The target was a DUF4136 domain-containing protein from Opitutaceae: MRLLLLIVSLASLTACSSTDIRRDPATDLNQFKRFYVETRINDNHATDAVIAAELRSLGFEATHGHLTMIPDDIDVLITYDARWTWDFRSYLINLEITAQHPRTLKLIATGNAHHPGITKKEPAKMVRAIFKKFFKQT

The starting binder was a 116-residue nanobody: QVQLVESGGGLVQPRGSLRLSCAASGFTFDFGRISWYRQAPGKEREMVSTINIFTGYTNYSDSVKGRFTISRDNAKNTVYLHMNSLKPEDTAVYYCNAGPFSDGPWGQGTQVTVSS

The site comprised helical target residues around Leu58 and Lys132, bordered by loops bearing Asn30, Gly59 and Gln137. The binder's Phe101, in CDR3, lay against target Glu54, Leu58, Arg128, Phe131 and Lys132, while CDR1 and CDR2 reached the loops. Numbering is sequential along each chain and follows no antibody scheme. All structures and outcomes here are a model's predictions, plausible but untested by experiment.

## Design 1: Phe101Val

With Phe101Val, predicted binding fell sharply. The aromatic ring had rested against target Leu58, Phe131 and their charged neighbours, and the valine variant could not be placed reliably. A short, branched side chain probably could not span this patch.

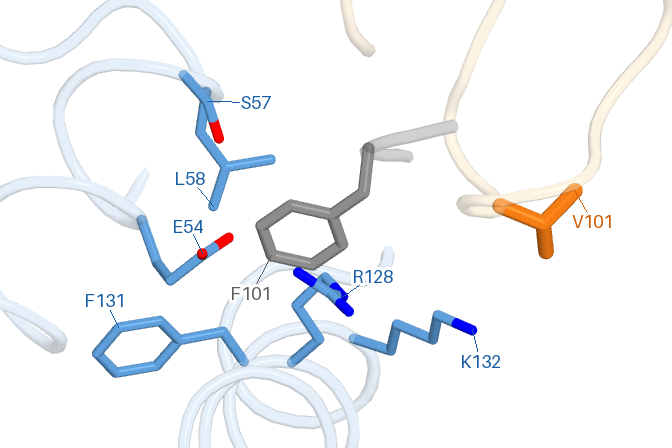
Phe101Val is overlaid on the parent pose, with the old side chain gray, the new one orange, and target residues including Leu58 and Phe131 blue. Each close-up shows one of several predicted models, with close polar atoms joined by dashes; only those that persist from model to model count as bonds in the text.

## Design 2: Gly32His, Asn52Ser

With Gly32His and Asn52Ser, engagement was predicted to be preserved. His32 in CDR1 hydrogen-bonded to target Asp28 and touched Asn30 and Gln137, while Ser52 in CDR2 met target Gly59. Both positions had been marginal, yet the added contacts brought no advantage, and the parent sequence stayed.

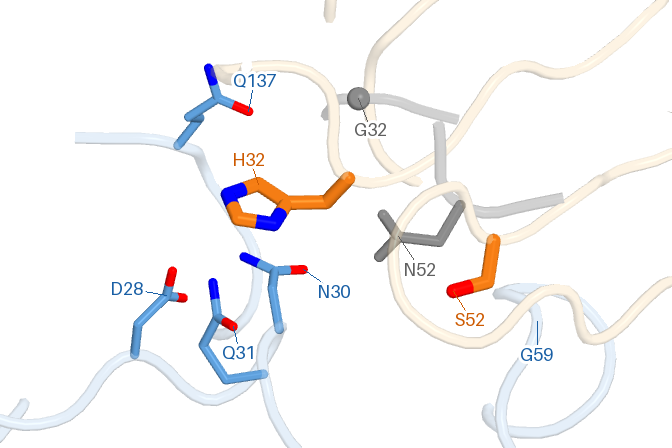
Gly32His and Asn52Ser appear with target Asp28, Asn30, Gly59 and Gln137.

## Design 3: Phe31Arg, Phe101Leu

Modelled binding by the Phe31Arg, Phe101Leu variant trailed the parent's badly, and no dependable pose emerged. Phe31 in CDR1 had lain against target Lys132 and Lys136, so both rings beside Lys132 disappeared together. Either loss could have been responsible.

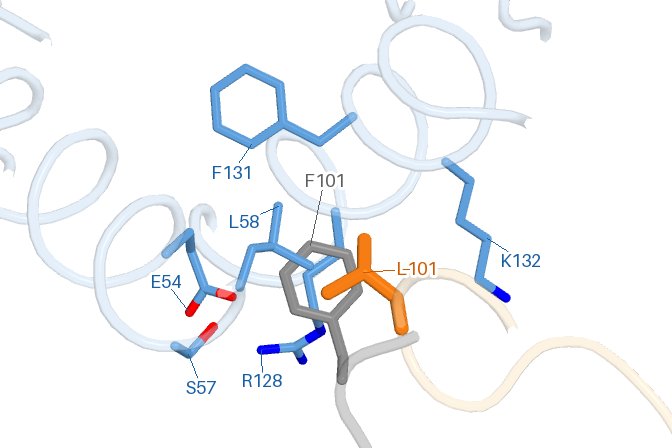
Phe101Leu is shown beside target Leu58, Phe131 and Lys132.

## Design 4: Phe29Tyr, Pro100Asp

Phe29Tyr with Pro100Asp made little difference to computed binding. Either ring at CDR1 position 29 merely grazed target Gln137. In CDR3, position 100 exchanged target Lys132 for Leu58, and binder Thr50 gained contact with target Gly59. Neither mutation was kept.

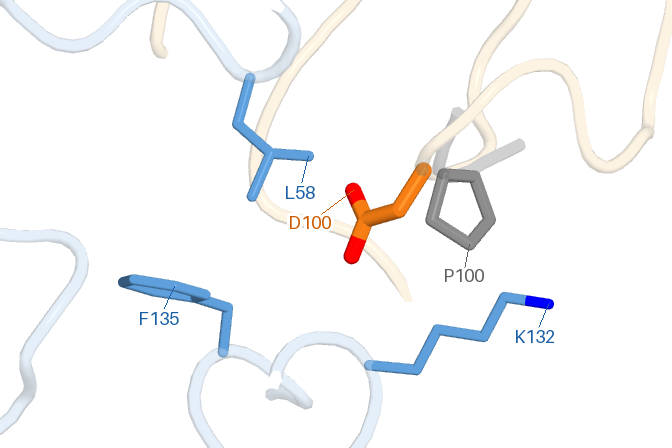
Pro100Asp is shown with target Leu58, Lys132 and Phe135.

## Design 5: Asn52Leu, Tyr57Met, Asn59Leu

Predicted binding dropped steeply with Asn52Leu, Tyr57Met and Asn59Leu, leaving the pose uncertain. In CDR2, Tyr57 had leaned on target Lys33, and Asn59 had hydrogen-bonded to the backbone of target Arg56. Leucine's side chain cannot make that bond, which may have contributed.

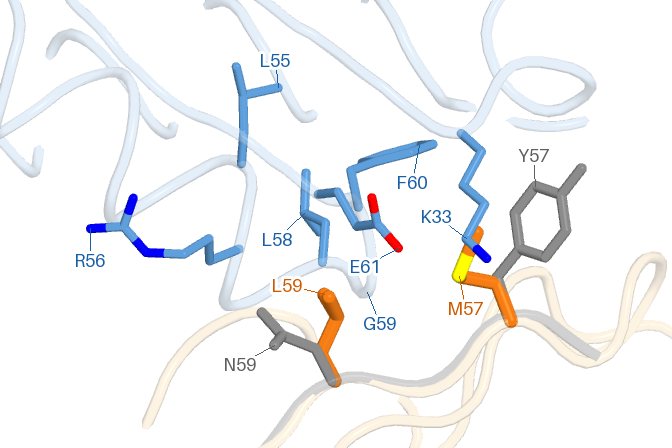
Tyr57Met and Asn59Leu are overlaid on the parent pose near target Lys33 and Arg56.

## Design 6: Asn52Ser, Phe54Tyr, Tyr57Met

When the binder took on Asn52Ser, Phe54Tyr and Tyr57Met, its modelled engagement was impaired, and its placement became unreliable. Positions 52 and 54 had only brushed the target. Removing the Tyr57 ring from target Lys33 was therefore a plausible cause, though not an isolated one.

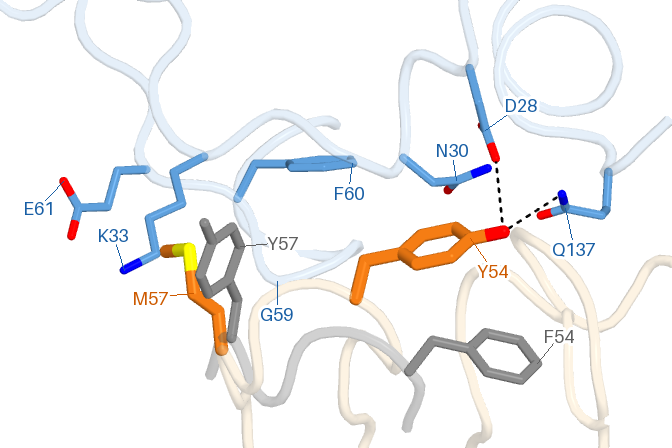
Tyr57Met and Phe54Tyr appear with target Asn30, Lys33 and Gln137.

## Design 7: Asn52Ser, Thr55Ile, Phe101Met

Computed binding with Asn52Ser, Thr55Ile and Phe101Met fell far short of the parent's, without a convincing complex. Asn52 and Thr55 had only skimmed target Asn30, so suspicion fell on flexible methionine as a poor substitute for the flat Phe101 ring.

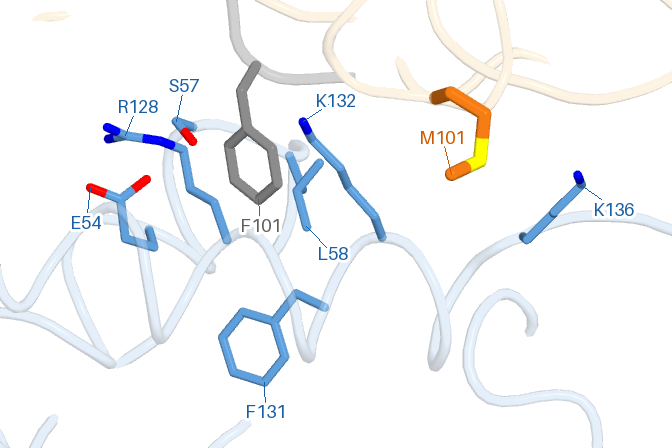
Phe101Met is overlaid on the parent pose beside target Leu58, Arg128 and Phe131.

## Design 8: Arg33Phe, Thr50Asp, Asn59Asp

Arg33Phe, Thr50Asp and Asn59Asp were expected to impair binding severely. Arg33 in CDR1 had hydrogen-bonded to target Asn30 and the Leu58 backbone. The variant found no settled pose, perhaps because it lost hydrogen-bond donors and brought carboxylates near the backbone carbonyls of target Arg56 to Gly59.

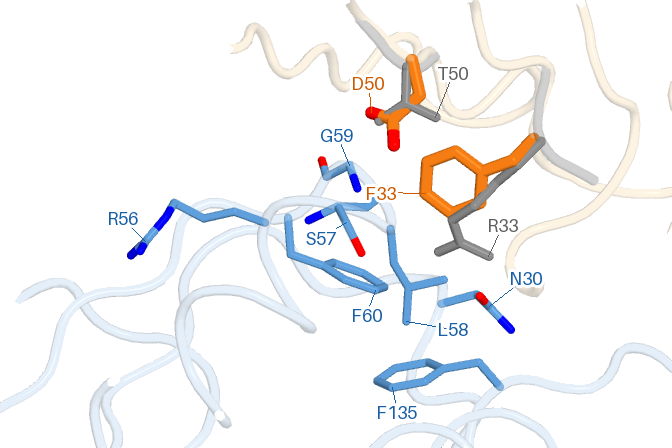
Arg33Phe and Thr50Asp are overlaid on the parent pose near target Asn30, Ser57 and Leu58.

## Design 9: Phe101Tyr

With Phe101Tyr, predicted binding went down, though less than with valine. The ring remained, but the pose became doubtful. The added hydroxyl may have been hard to accommodate near target Leu58 and Phe131.

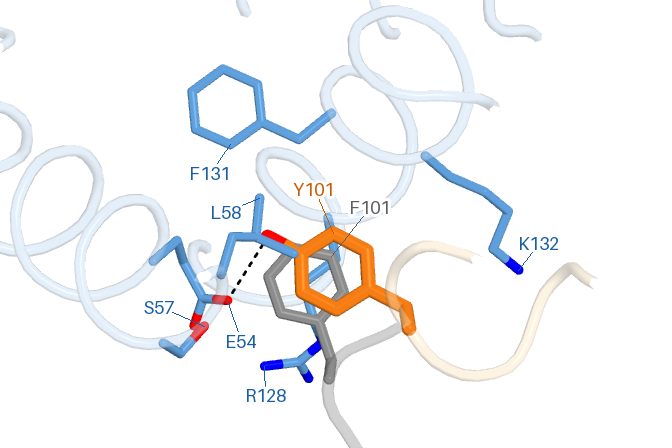
Phe101Tyr is shown with target Glu54, Leu58 and Phe131.

## Design 10: Arg33Ser, Tyr57Lys

With Arg33Ser and Tyr57Lys, engagement was expected to be much weaker, and no trustworthy arrangement appeared. Serine was probably too short to reproduce arginine's hydrogen bonds, while lysine would have set a positive charge beside target Lys33.

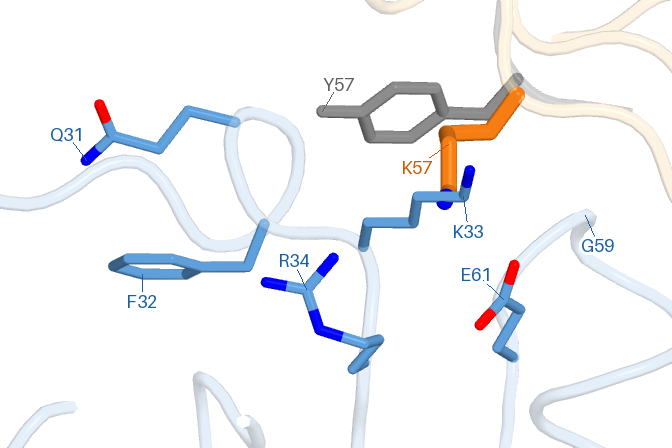
Tyr57Lys is overlaid on the parent pose near target Lys33 and Glu61.

## Design 11: Phe31Tyr, Pro100Ala

Modelled binding by the Phe31Tyr, Pro100Ala variant far surpassed that of the starting binder, and it became the parent sequence. Both positions gave up their packing against target Lys132, and Tyr31 only grazed target Gln137.

Elsewhere, binder Met47 and Thr50 settled against target Ser57, with Thr50 hydrogen-bonding to its backbone, and binder Tyr57 left target Lys33. The mutated residues' own contacts did not explain the gain, which may have reflected a reseating of the whole binder.

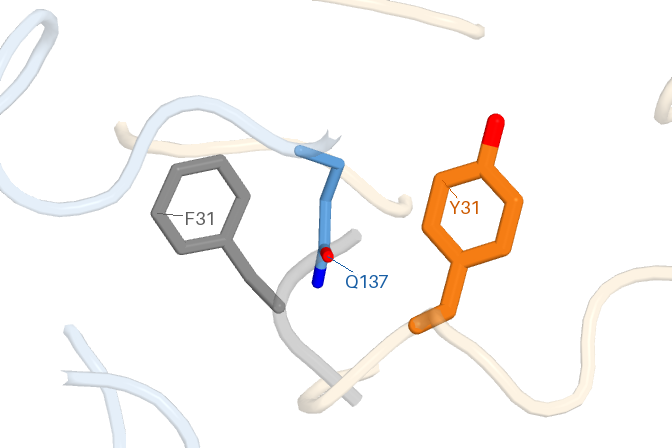
Phe31Tyr is shown near target Gln137, with the old binder overlaid on the new pose.

## Design 12: Tyr31Arg, Phe54Tyr, Ser102Gly

Tyr31Arg, Phe54Tyr and Ser102Gly were predicted to improve binding, and all were carried forward. Arg31 formed a salt bridge with target Asp28 and lay along Asn30 and Gln31. Tyr54, where phenylalanine had made only glancing contact, rested on target Gln31 and Phe32 and hydrogen-bonded to the Gln31 backbone. Gly102 in CDR3 surrendered serine's bond to target Lys132.

The contacts of Met47 and Thr50 with target Ser57 disappeared, but binder Asn52, Thr55 and Tyr57 gained hydrogen bonds to the target's Leu58 backbone, Gly59 backbone and Glu61, respectively. Better polar pairing plausibly outweighed the losses, although no single mutation could be credited.

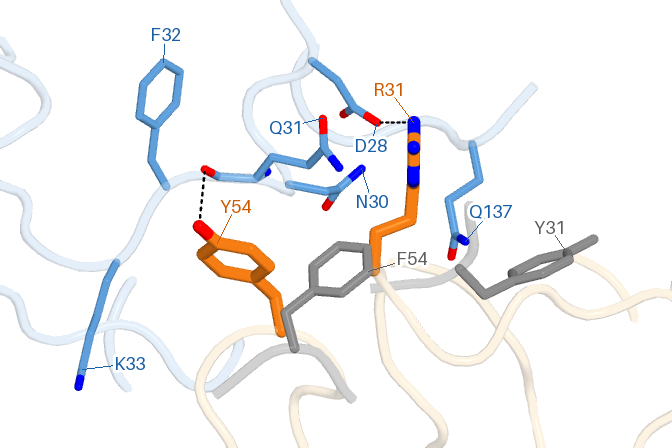
Tyr31Arg and Phe54Tyr appear with target Asp28, Gln31 and Phe32, with the old binder overlaid on the new pose.

## Design 13: Arg31Phe, Asn52Phe, Ala100Pro

Predicted binding plunged with Arg31Phe, Asn52Phe and Ala100Pro, and the complex was poorly defined. Phenylalanine could replace neither Arg31's salt bridge to target Asp28 nor Asn52's bonds to the backbone of target Leu58 and Gly59. These losses seemed the likelier cause, since Ala100 had made little contact.

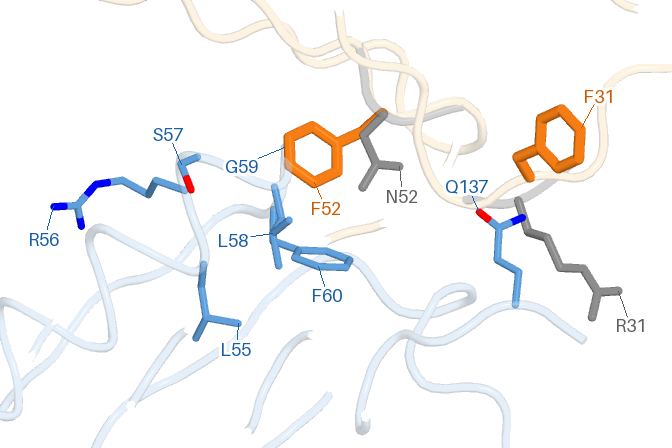
Asn52Phe and Arg31Phe are overlaid on the parent pose with target Leu58, Gly59 and Gln137.

## Design 14: Asn59Asp, Phe101Tyr

Once the binder took on Asn59Asp and Phe101Tyr, its expected engagement was reduced. Tyr101 kept most of the ring's packing and hydrogen-bonded to target Glu54. However, position 59 lost contact with target Ser57, and binder Tyr57 lost its bond to target Glu61. The new hydrogen bonding apparently did not repay these losses or the cost of desolvating a hydroxyl.

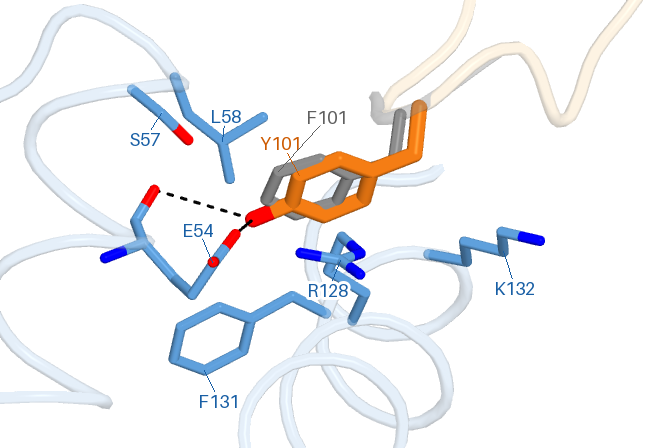
Phe101Tyr appears beside target Glu54, Leu58 and Arg128.

## Design 15: Ala100Pro

Computed binding by the Ala100Pro variant exceeded the parent's, making it the new parent sequence. Where alanine had scarcely reached the target, proline's ring fitted against target Lys132, Phe135 and Lys136. Binder Arg33 gained hydrogen bonds to target Gln137, and binder Asn59 to the target's Arg56 backbone, although Phe101 withdrew from target Glu54 and Phe131.

Proline probably supplied both nonpolar surface and a stiffer loop. Its benefit in isolation also implicated the phenylalanines in design 13.

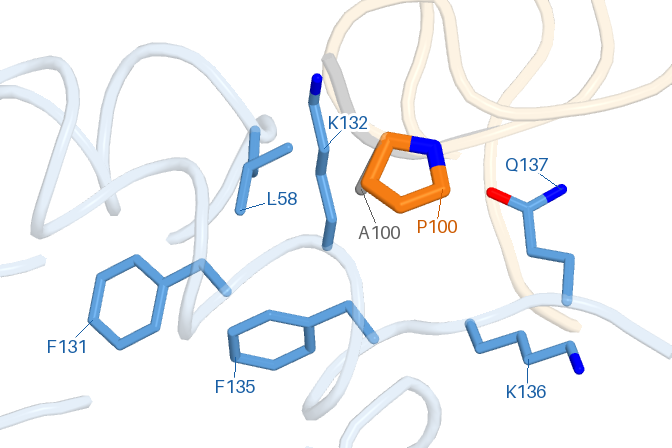
Ala100Pro is shown with target Lys132, Phe135 and Lys136.

## Design 16: Asn52Phe, Tyr54Phe, Pro100Ala

Asn52Phe, Tyr54Phe and Pro100Ala greatly weakened modelled binding. Phe52 touched target Gly59 and Phe60 but lacked asparagine's bonds to the backbone. Phe54 lost target Phe32, and Ala100 gave up proline's packing. Binder Arg33 and Thr55 also lost hydrogen bonds. New contacts, including a backbone bond from binder Ala98 to target Gln137, apparently could not compensate.

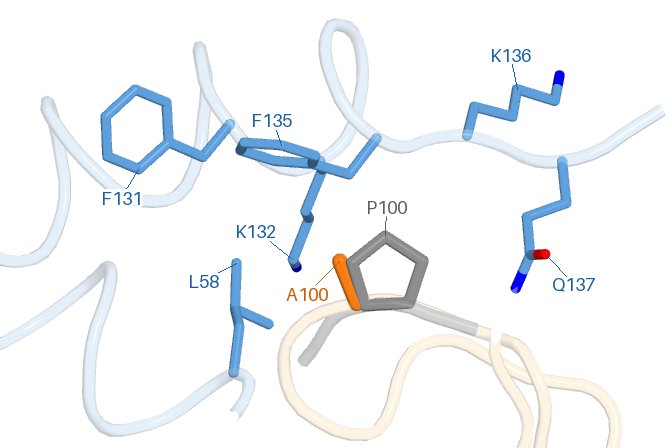
Pro100Ala appears beside target Leu58, Lys132 and Phe135.

## Design 17: Asp30Thr

With Asp30Thr, predicted binding stayed about level, and the parent sequence was retained. Asp30 in CDR1 had only brushed target Gln31, and threonine made no lasting contact, although binder Arg31 gained packing against target Asp28. The position appeared peripheral.

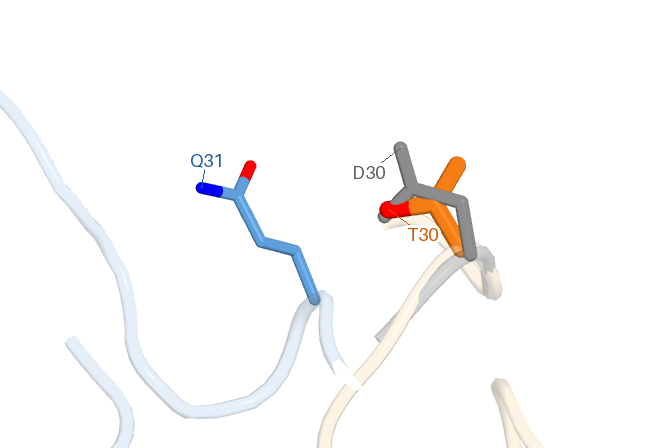
Asp30Thr is shown near target Gln31.

## What the predictions favored

The best binder was design 15, predicted to be far better than the start and differing from it by Phe31Arg, Phe54Tyr and Ser102Gly: QVQLVESGGGLVQPRGSLRLSCAASGFTFDRGRISWYRQAPGKEREMVSTINIYTGYTNYSDSVKGRFTISRDNAKNTVYLHMNSLKPEDTAVYYCNAGPFGDGPWGQGTQVTVSS

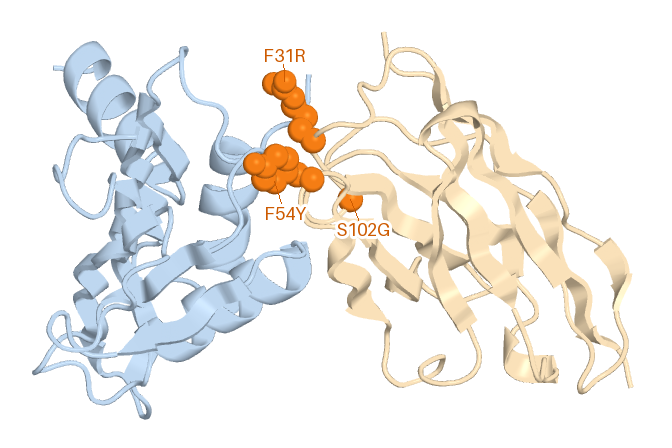
The final complex shows the target in pale blue and the binder in pale orange, with side chains that differ from the start as orange spheres.

Against the target's helices, the predictions favored nonpolar rings in CDR3: Phe101 against target Leu58, Arg128 and Lys132, and Pro100 beside target Phe135. Along the target's loops, they favored polar partners. These were Arg31 for target Asp28, Arg33 for target Asn30 and Gln137, and Tyr54 resting on target Gln31 and Phe32. The binder's small Asn52, Thr55 and Asn59 hydrogen-bonded to the target backbone between Arg56 and Gly59.

The predictions argued against replacing Phe101, even with tyrosine. Designs with bulky hydrophobic residues at 52, aspartate at 59, or replacements of Arg33 or Tyr57 also fared poorly, although these changes were tried only in combinations. Binder positions 29, 30 and 32 tolerated the mutations tried. Preferences at 31 and 100 seemed to depend on context, since Arg31 and Ala100 each appeared in both gains and losses, and added contacts alone did not ensure better predicted binding.